# Sequence changes in a nanobody designed against lambda Cro

The target is the regulatory protein Cro of Escherichia phage lambda.

Target sequence: MEQRITLKDYAMRFGQTKTAKDLGVYQSAINKAIHAGRKIFLTINADGSVYAEEVKPFPSNKKTTA

Starting nanobody, numbered sequentially along the chain: QWQLVESGGGLVQAGGSLRLSCTASGFTSDDYSAAWYRQTAGNEREWVAFILISGFTRYAKSVKGRFTISRDNAKNTVYLQMNSLKPEDTAVYYCATRRLISYGRLELHWGQGTPVTVSS

The two are predicted to dock like this:
Amino acid sequence: MEQRITLKDYAMRFGQTKTAKDLGVYQSAINKAIHAGRKIFLTINADGSVYAEEVKPFPSNKKTTA
Amino acid sequence: QWQLVESGGGLVQAGGSLRLSCTASGFTSDDYSAAWYRQTAGNEREWVAFILISGFTRYAKSVKGRFTISRDNAKNTVYLQMNSLKPEDTAVYYCATRRLISYGRLELHWGQGTPVTVSS
């Protein structure tokens, strides 16, 4: 069973710098995404690969739930 | 050159313990994830455990609770503590690292393997 964790929770646990390294991105990209409130989830596969996916409402051009 | 040397393998009786080491040489870096794999003759390599750059760990079901992966960044070394060993754990154990060299680029390296034999 894959573990699904939010980017924010992962970064709070392990730090933004190390989270960025697991994803292969700049730390500033992690910080910016978290502060913008983007709904990003991490999938950590059995082979140790890490993927990030953003959930956006459809349609994306209107207020969704708020 | 980033080169991996495994050590700590050998012969041990069932129920015993061994600690495998995987030391990276050439230069020092904290920017790598590591995994242990094992292989018996005639079979594909089986994933055992990994540790991410962040320190996040995961284990194969067959070893969870008995094996512990860890790292010592000062020594550029990754460990596999193997407890409560069973004859089924007999294999050649390989260390693999994925080193972050630039954005989105990970360089995979394998060690040469260290044999472990668990006698009943």

All structures and effects on binding described here are computed estimates, and none has been tested experimentally.

## 1. I101G/Y103P/L108K

The first mutant alters three residues in the binder's CDR3 loop. Tyr103 rests against target Val25 and Tyr26 and hydrogen-bonds to the latter, while Ile101 and Leu108 make no lasting contact. Together the swaps are predicted to be neutral, so the starting sequence remains the working design.

Pro103 only grazes target Leu23, Val50 and Tyr51, and binder Gly104 trades its backbone hydrogen bond with target Gly24 for one with Tyr51. The loop appears to rearrange, with gains offsetting losses.

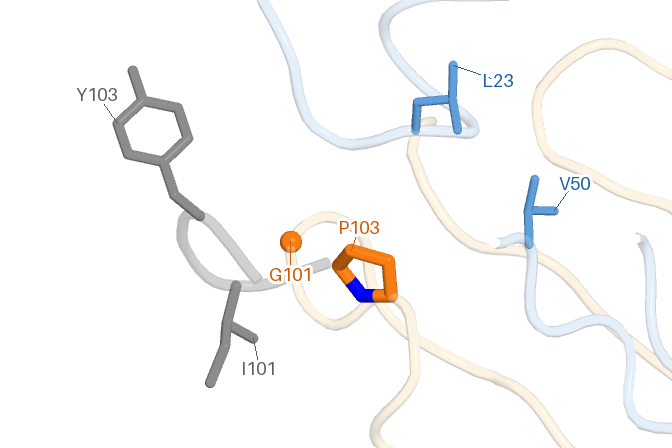
Y103P and I101G near target Leu23 and Val50, with the old binder overlaid on the new pose, old side chains in gray, new ones in orange and target residues in blue. Only one of the repeated predictions is pictured each time, with dashes for its possible hydrogen bonds; some don't hold up in repeat predictions, and the text doesn't count them.

## 2. R99E

This swap reverses the charge of binder Arg99, a CDR3 residue with no stable contact to Cro. It is predicted to be tolerated without benefit and is not kept. Glu99 also stays off the target, which probably explains why its charge matters little, although a few contacts shift elsewhere.

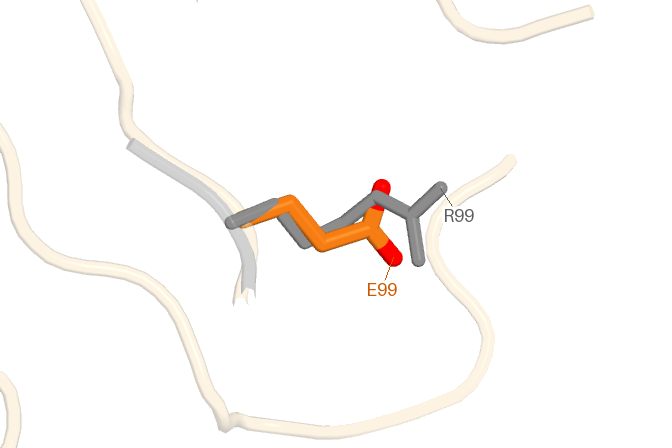
R99E, with no target residue near enough to show.

## 3. I101G

Binder Ile101, which has no persistent target contact, now loses its side chain in a single swap. The mutant is predicted to weaken binding and is dropped. Gly101 brushes target Gly24, binder Tyr103 stops packing against target Tyr26, and the backbone bond of binder Gly104 moves from target Gly24 to Leu23. Isoleucine may help shape the loop in a way that flexible glycine cannot.

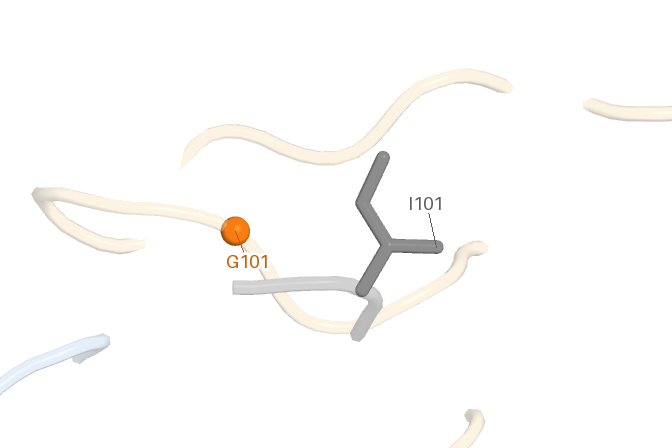
I101G, with the old binder overlaid on the new pose and no target residue in range.

## 4. T28P/I101V/Y103P

Of these three binder residues, only Tyr103 engages the target, at Val25 and Tyr26. The combination is computed to be probably unfavorable and is set aside. Pro103 makes only glancing contact with target Gly24, and the salt bridge to target Lys21 passes from binder Asp31 to Asp30. Both CDR1 and CDR3 seem to shift, but no single swap can be held responsible.

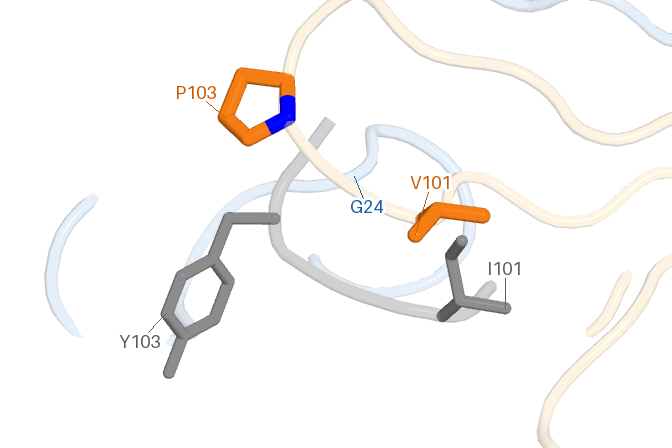
Y103P and I101V near target Gly24, with the old binder overlaid on the new pose.

## 5. I53V

In CDR2, binder Ile53 lies against target Lys21 and forms a backbone hydrogen bond to Asp22. Shortening it to valine is predicted to be deleterious, with some doubt, and isoleucine stays. Val53 keeps the bond and touches target Lys18, Lys21 and Asp22, so the contacts do not explain the result.

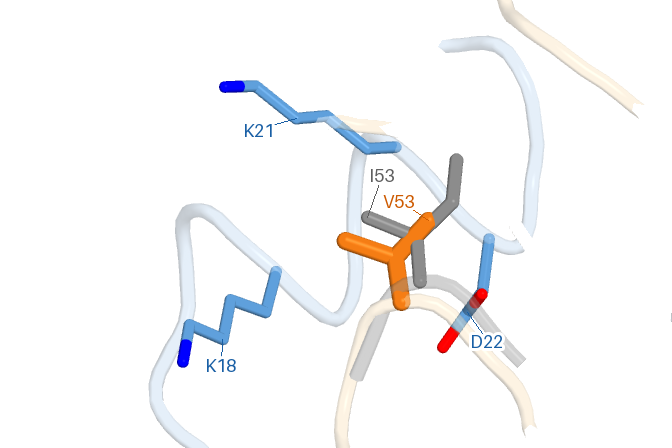
I53V beside target Lys18, Lys21 and Asp22.

## 6. S54W

Binder Ser54 hydrogen-bonds to target Tyr10 and Asp22 and sits against the rings of Tyr10 and Phe14. Tryptophan here is predicted to be severely damaging and is rejected. The modeled complex has no reliable arrangement. A bulky indole probably cannot fit where the small hydroxyl meets its polar partners.

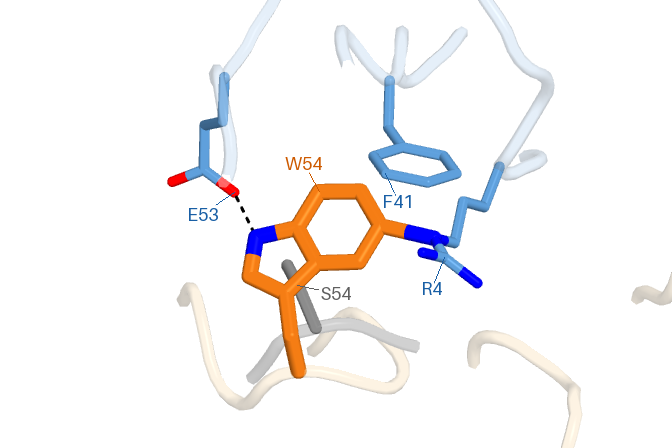
S54W with target Arg4, Phe41 and Glu53, the old binder overlaid on the new pose.

## 7. D31E

This swap adds a methylene group to binder Asp31, the CDR1 residue that leans on target Lys21 and forms a salt bridge with it. Despite the conserved charge, it is predicted to weaken binding, and aspartate is retained. The mutant cannot be placed on Cro with confidence. Side-chain length may matter here as well as charge.

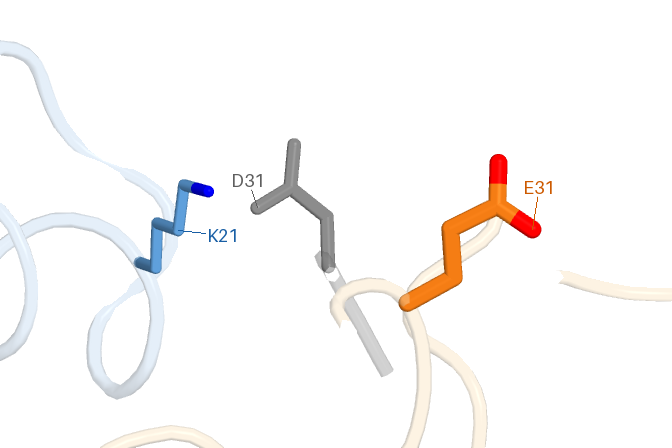
D31E beside target Lys21.

## 8. Y103P

Proline alone now replaces binder Tyr103, which contacts target Val25 and Tyr26 and hydrogen-bonds to Tyr26. The swap is predicted to strengthen binding, and this mutant becomes the working design.

Pro103 lies against both residues without the hydrogen bond. Its rigid ring may steady the loop while preserving nonpolar contact. The accompanying swaps in mutants 1 and 4 apparently mask this benefit.

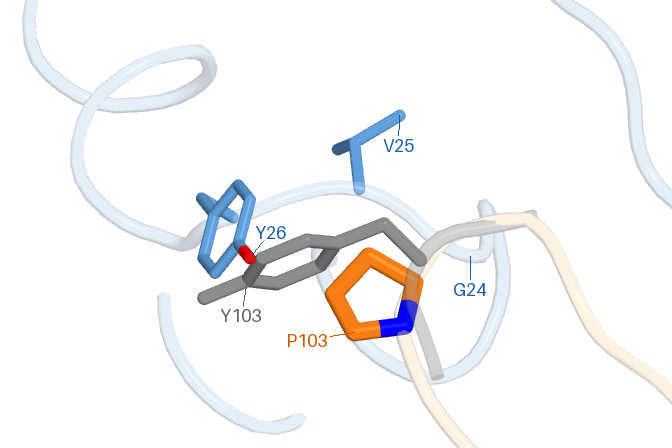
Y103P with target Gly24, Val25 and Tyr26.

## 9. G104S

Binder Gly104, whose backbone hydrogen-bonds to that of target Gly24, acquires a small side chain. The change is computed to be highly unfavorable and is discarded. Ser104 has no lasting contact with Cro, and binder Trp47 and Leu100 lose hold of target Ala46 and Lys21, respectively. The backbone pairing may require a conformation or close approach that glycine allows and serine does not.

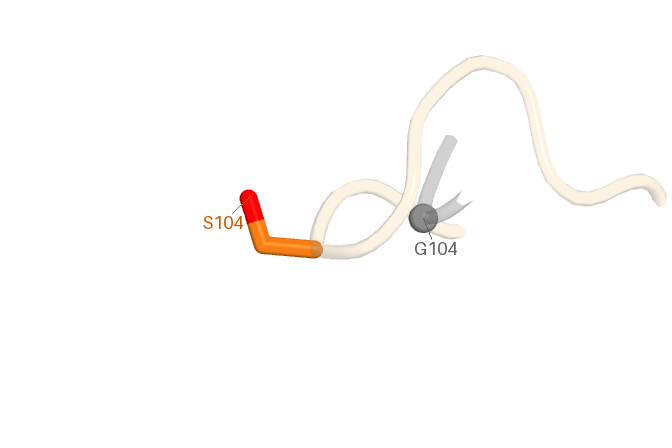
G104S, with the old binder overlaid on the new pose and no target residue close enough to draw.

## 10. S54N

In the working design, Ser54 hydrogen-bonds to target Tyr10 and Asp22 and touches Phe14 and Lys18. Asparagine in its place is predicted to weaken binding greatly, so serine stays. No dependable binding geometry emerges. Because asparagine can also form hydrogen bonds, the site seems to depend on serine's size and geometry as well as its polarity.

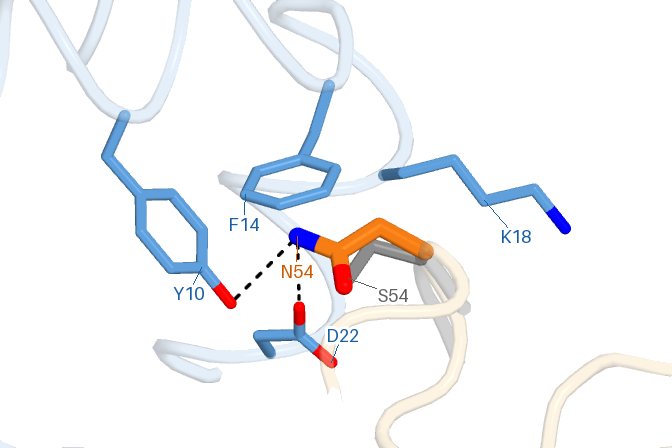
S54N among target Tyr10, Phe14, Lys18 and Asp22.

## 11. L52I/F56V/R58S

Three binder CDR2 residues change together. Leu52 contacts target Asp22, Ile44 and Gly48; Phe56 covers target Ile5, Tyr10, Phe14 and Ile44; and Arg58 hydrogen-bonds to target Gln3 and the Ile44 backbone. The mutant is predicted to be strongly deleterious and is not adopted.

Its position on Cro is uncertain. Lost aromatic packing, altered branching and a shorter hydrogen-bond donor could each contribute, but their effects cannot be separated.

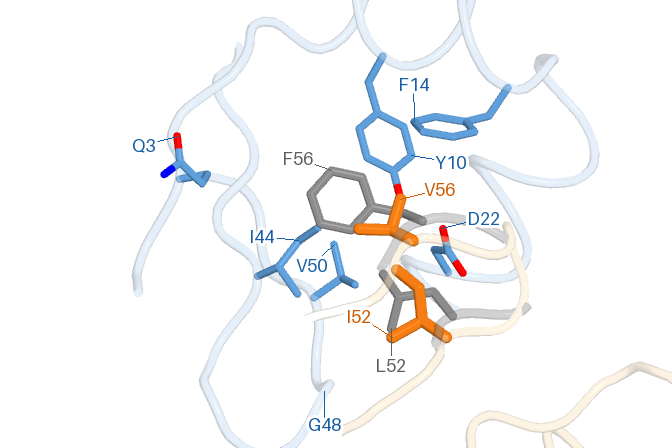
L52I and F56V with target Gln3, Tyr10, Phe14, Asp22, Ile44, Gly48 and Val50.

## 12. I53V

Valine is tried again, now alongside binder Pro103. Binder Ile53 still touches target Lys21 and makes a backbone bond to Asp22. This time the swap is predicted to be very damaging, and it is again left out.

Val53 preserves both interactions, but the contact of binder Phe56 with target Tyr10 disappears, as do those of binder Leu100 and Gly104 with target Lys21 and Gly24. Isoleucine's extra carbon may help seat the neighboring loops.

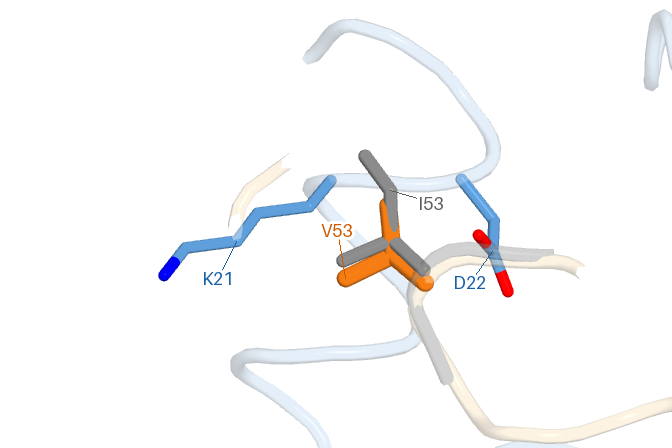
I53V next to target Lys21 and Asp22.

## 13. F50L

Binder Phe50 spreads its ring over target Ile44, Ala46 and Gly48. Replacing it with leucine is predicted to be advantageous, and the swap joins Y103P in the working design. Leu50 retains contact only with target Gly48, so the contacts do not account for the gain. A smaller hydrophobic group may simply fit more easily against this turn of Cro.

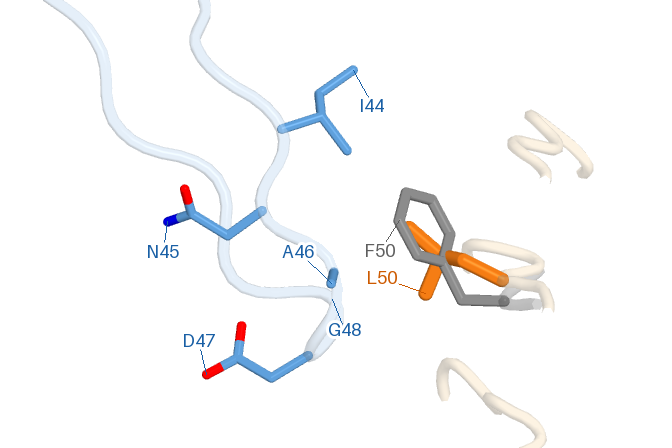
F50L beside the target segment from Ile44 to Gly48.

## 14. L52K

This swap puts a positive charge at binder Leu52, which nestles against target Asp22, Ile44 and Gly48. It is computed to be very unfavorable and is not carried forward. The model gives no trustworthy placement. Although target Asp22 could offer a salt bridge, burying a long, charged side chain beside Ile44 probably costs more than such a pairing would return.

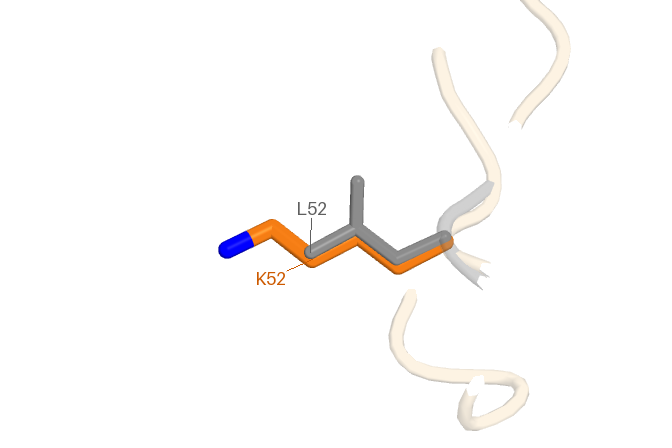
L52K, with the old binder overlaid on the new pose and no target residue within drawing distance.

## 15. L50F/P103Y/L106W

Two reversions accompany a new CDR3 swap. Beforehand, binder Leu50 touches target Gly48, binder Pro103 touches target Val25 and Tyr26, and binder Leu106 has no stable partner on Cro. The set is predicted to be slightly beneficial and becomes the working design.

Phe50 meets target Ile44 and Ala46, Tyr103 spans target Gly24 to Tyr26, and Trp106 reaches target Asp22 and Gly24. Binder Arg98 also gains contact with target Ser49. The large indole plausibly bridges a gap that leucine leaves open, compensating for the reversal of two favorable swaps.

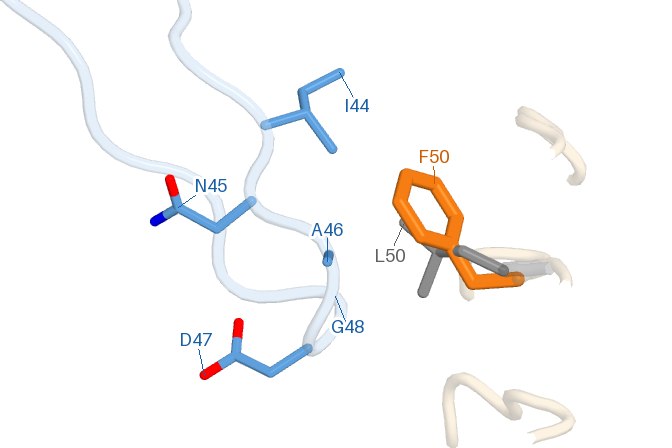
L50F beside target Ile44, Asn45, Ala46, Asp47 and Gly48.

## 16. S54K

Lysine replaces binder Ser54, which is hydrogen-bonded to target Tyr10 and Asp22 and flanked by Phe14 and Lys18. The swap is predicted to weaken binding sharply and is rejected. No well-defined complex results. As with tryptophan and asparagine, excess size is the likely problem, perhaps compounded by repulsion from target Lys18.

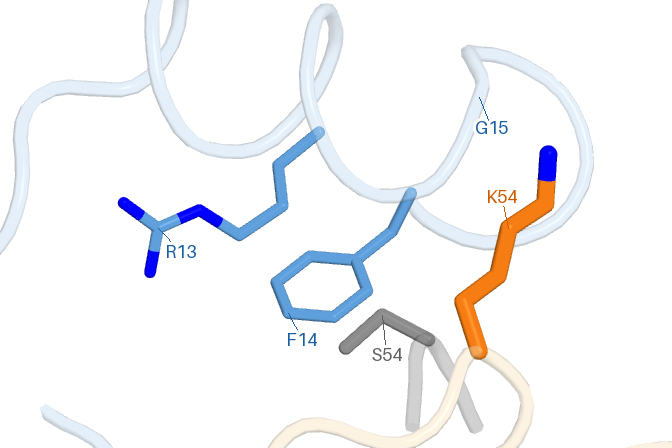
S54K with target Arg13, Phe14 and Gly15, the old binder overlaid on the new pose.

## 17. D31W

Binder Asp31, the salt-bridge partner of target Lys21, becomes tryptophan. This is predicted to be deleterious, and the working design is unchanged. Trp31 still lies against the lysine but cannot pair with its charge, and binder Trp106 loses contact with target Asp22. Together with D31E, the result suggests that a short acidic side chain suits this position.

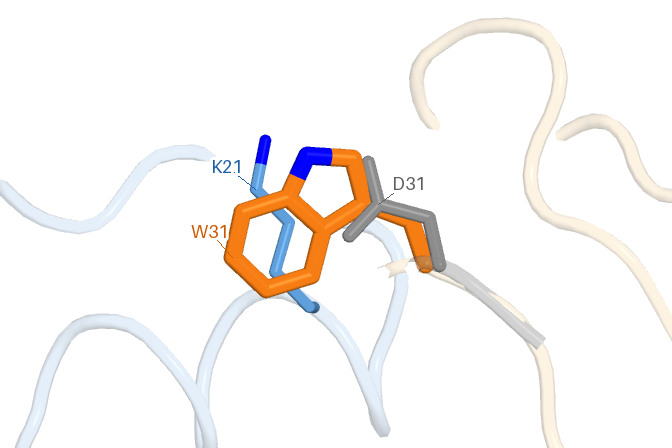
D31W next to target Lys21.

## 18. S54W

Tryptophan is retested at binder Ser54, this time with Trp106 present. The serine still bonds to target Tyr10 and Asp22 and touches Phe14 and Lys18. The mutant is again computed to be highly unfavorable and is dropped. It has no credible docked arrangement, consistent with a site too tight for a larger residue.

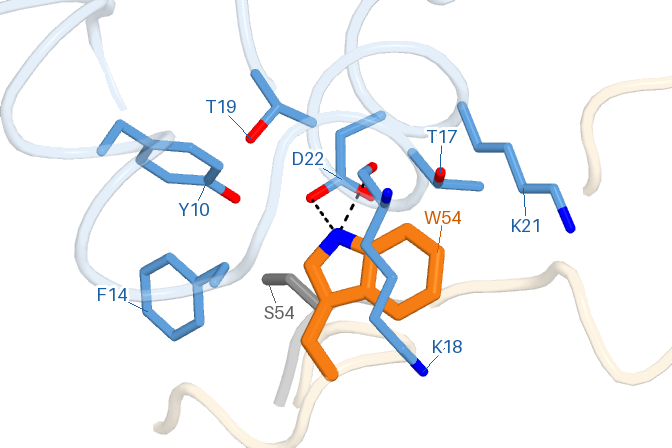
S54W with target Tyr10, Phe14, Thr17, Lys18, Thr19, Lys21 and Asp22.

## The resulting design and what Cro favors

The best design overall is mutant 15: QWQLVESGGGLVQAGGSLRLSCTASGFTSDDYSAAWYRQTAGNEREWVAFILISGFTRYAKSVKGRFTISRDNAKNTVYLQMNSLKPEDTAVYYCATRRLISYGRWELHWGQGTPVTVSS

It differs from the start only by L106W, since the swaps at binder positions 50 and 103 are reversed. Relative to the start, this single change is predicted to strengthen binding greatly. The modeled interface is moderately confident.

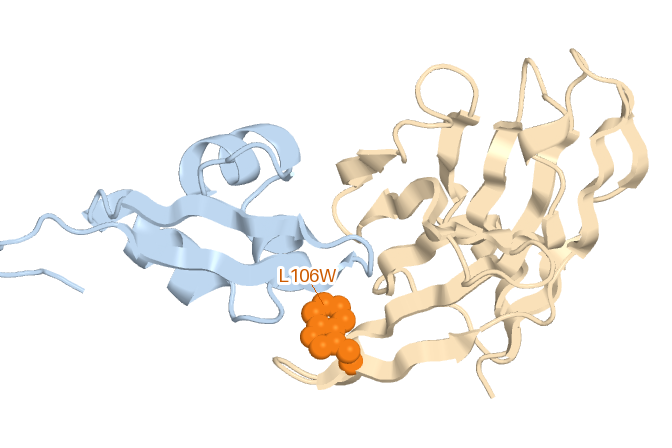
The whole final complex, with Cro in pale blue, the binder in pale orange and the L106W side chain as orange spheres.

The predictions favor a binder anchored by CDR2 around target Tyr10, Phe14, Asp22 and Ile44. Binder position 54 calls for a small hydrogen-bonding serine, with hydrophobic Leu52 and Ile53 beside it. Aromatic Phe56 and hydrogen-bonding Arg58 extend the binder's contact, although they are tested only within a group. Binder position 50 accepts either phenylalanine or leucine, and in CDR1 the short, acidic Asp31 is the preferred partner for target Lys21.

In CDR3, the models favor glycine at 104 for backbone pairing with target Gly24, and a large aromatic tryptophan at 106 to reach target Asp22 and Gly24. Either tyrosine or proline at binder position 103 can cover target Val25 and Tyr26. Proline there and leucine at 50 are each predicted to help with Leu106 present, but neither is tested with Trp106.

The binder changes that the predictions argue against are enlarging Ser54 or Gly104, putting lysine at 52, trimming Ile53, and replacing Asp31 with a longer or bulkier residue. Glycine at 101 is also disfavored on its own, which suggests that a residue can support the interface without making lasting contact with the target.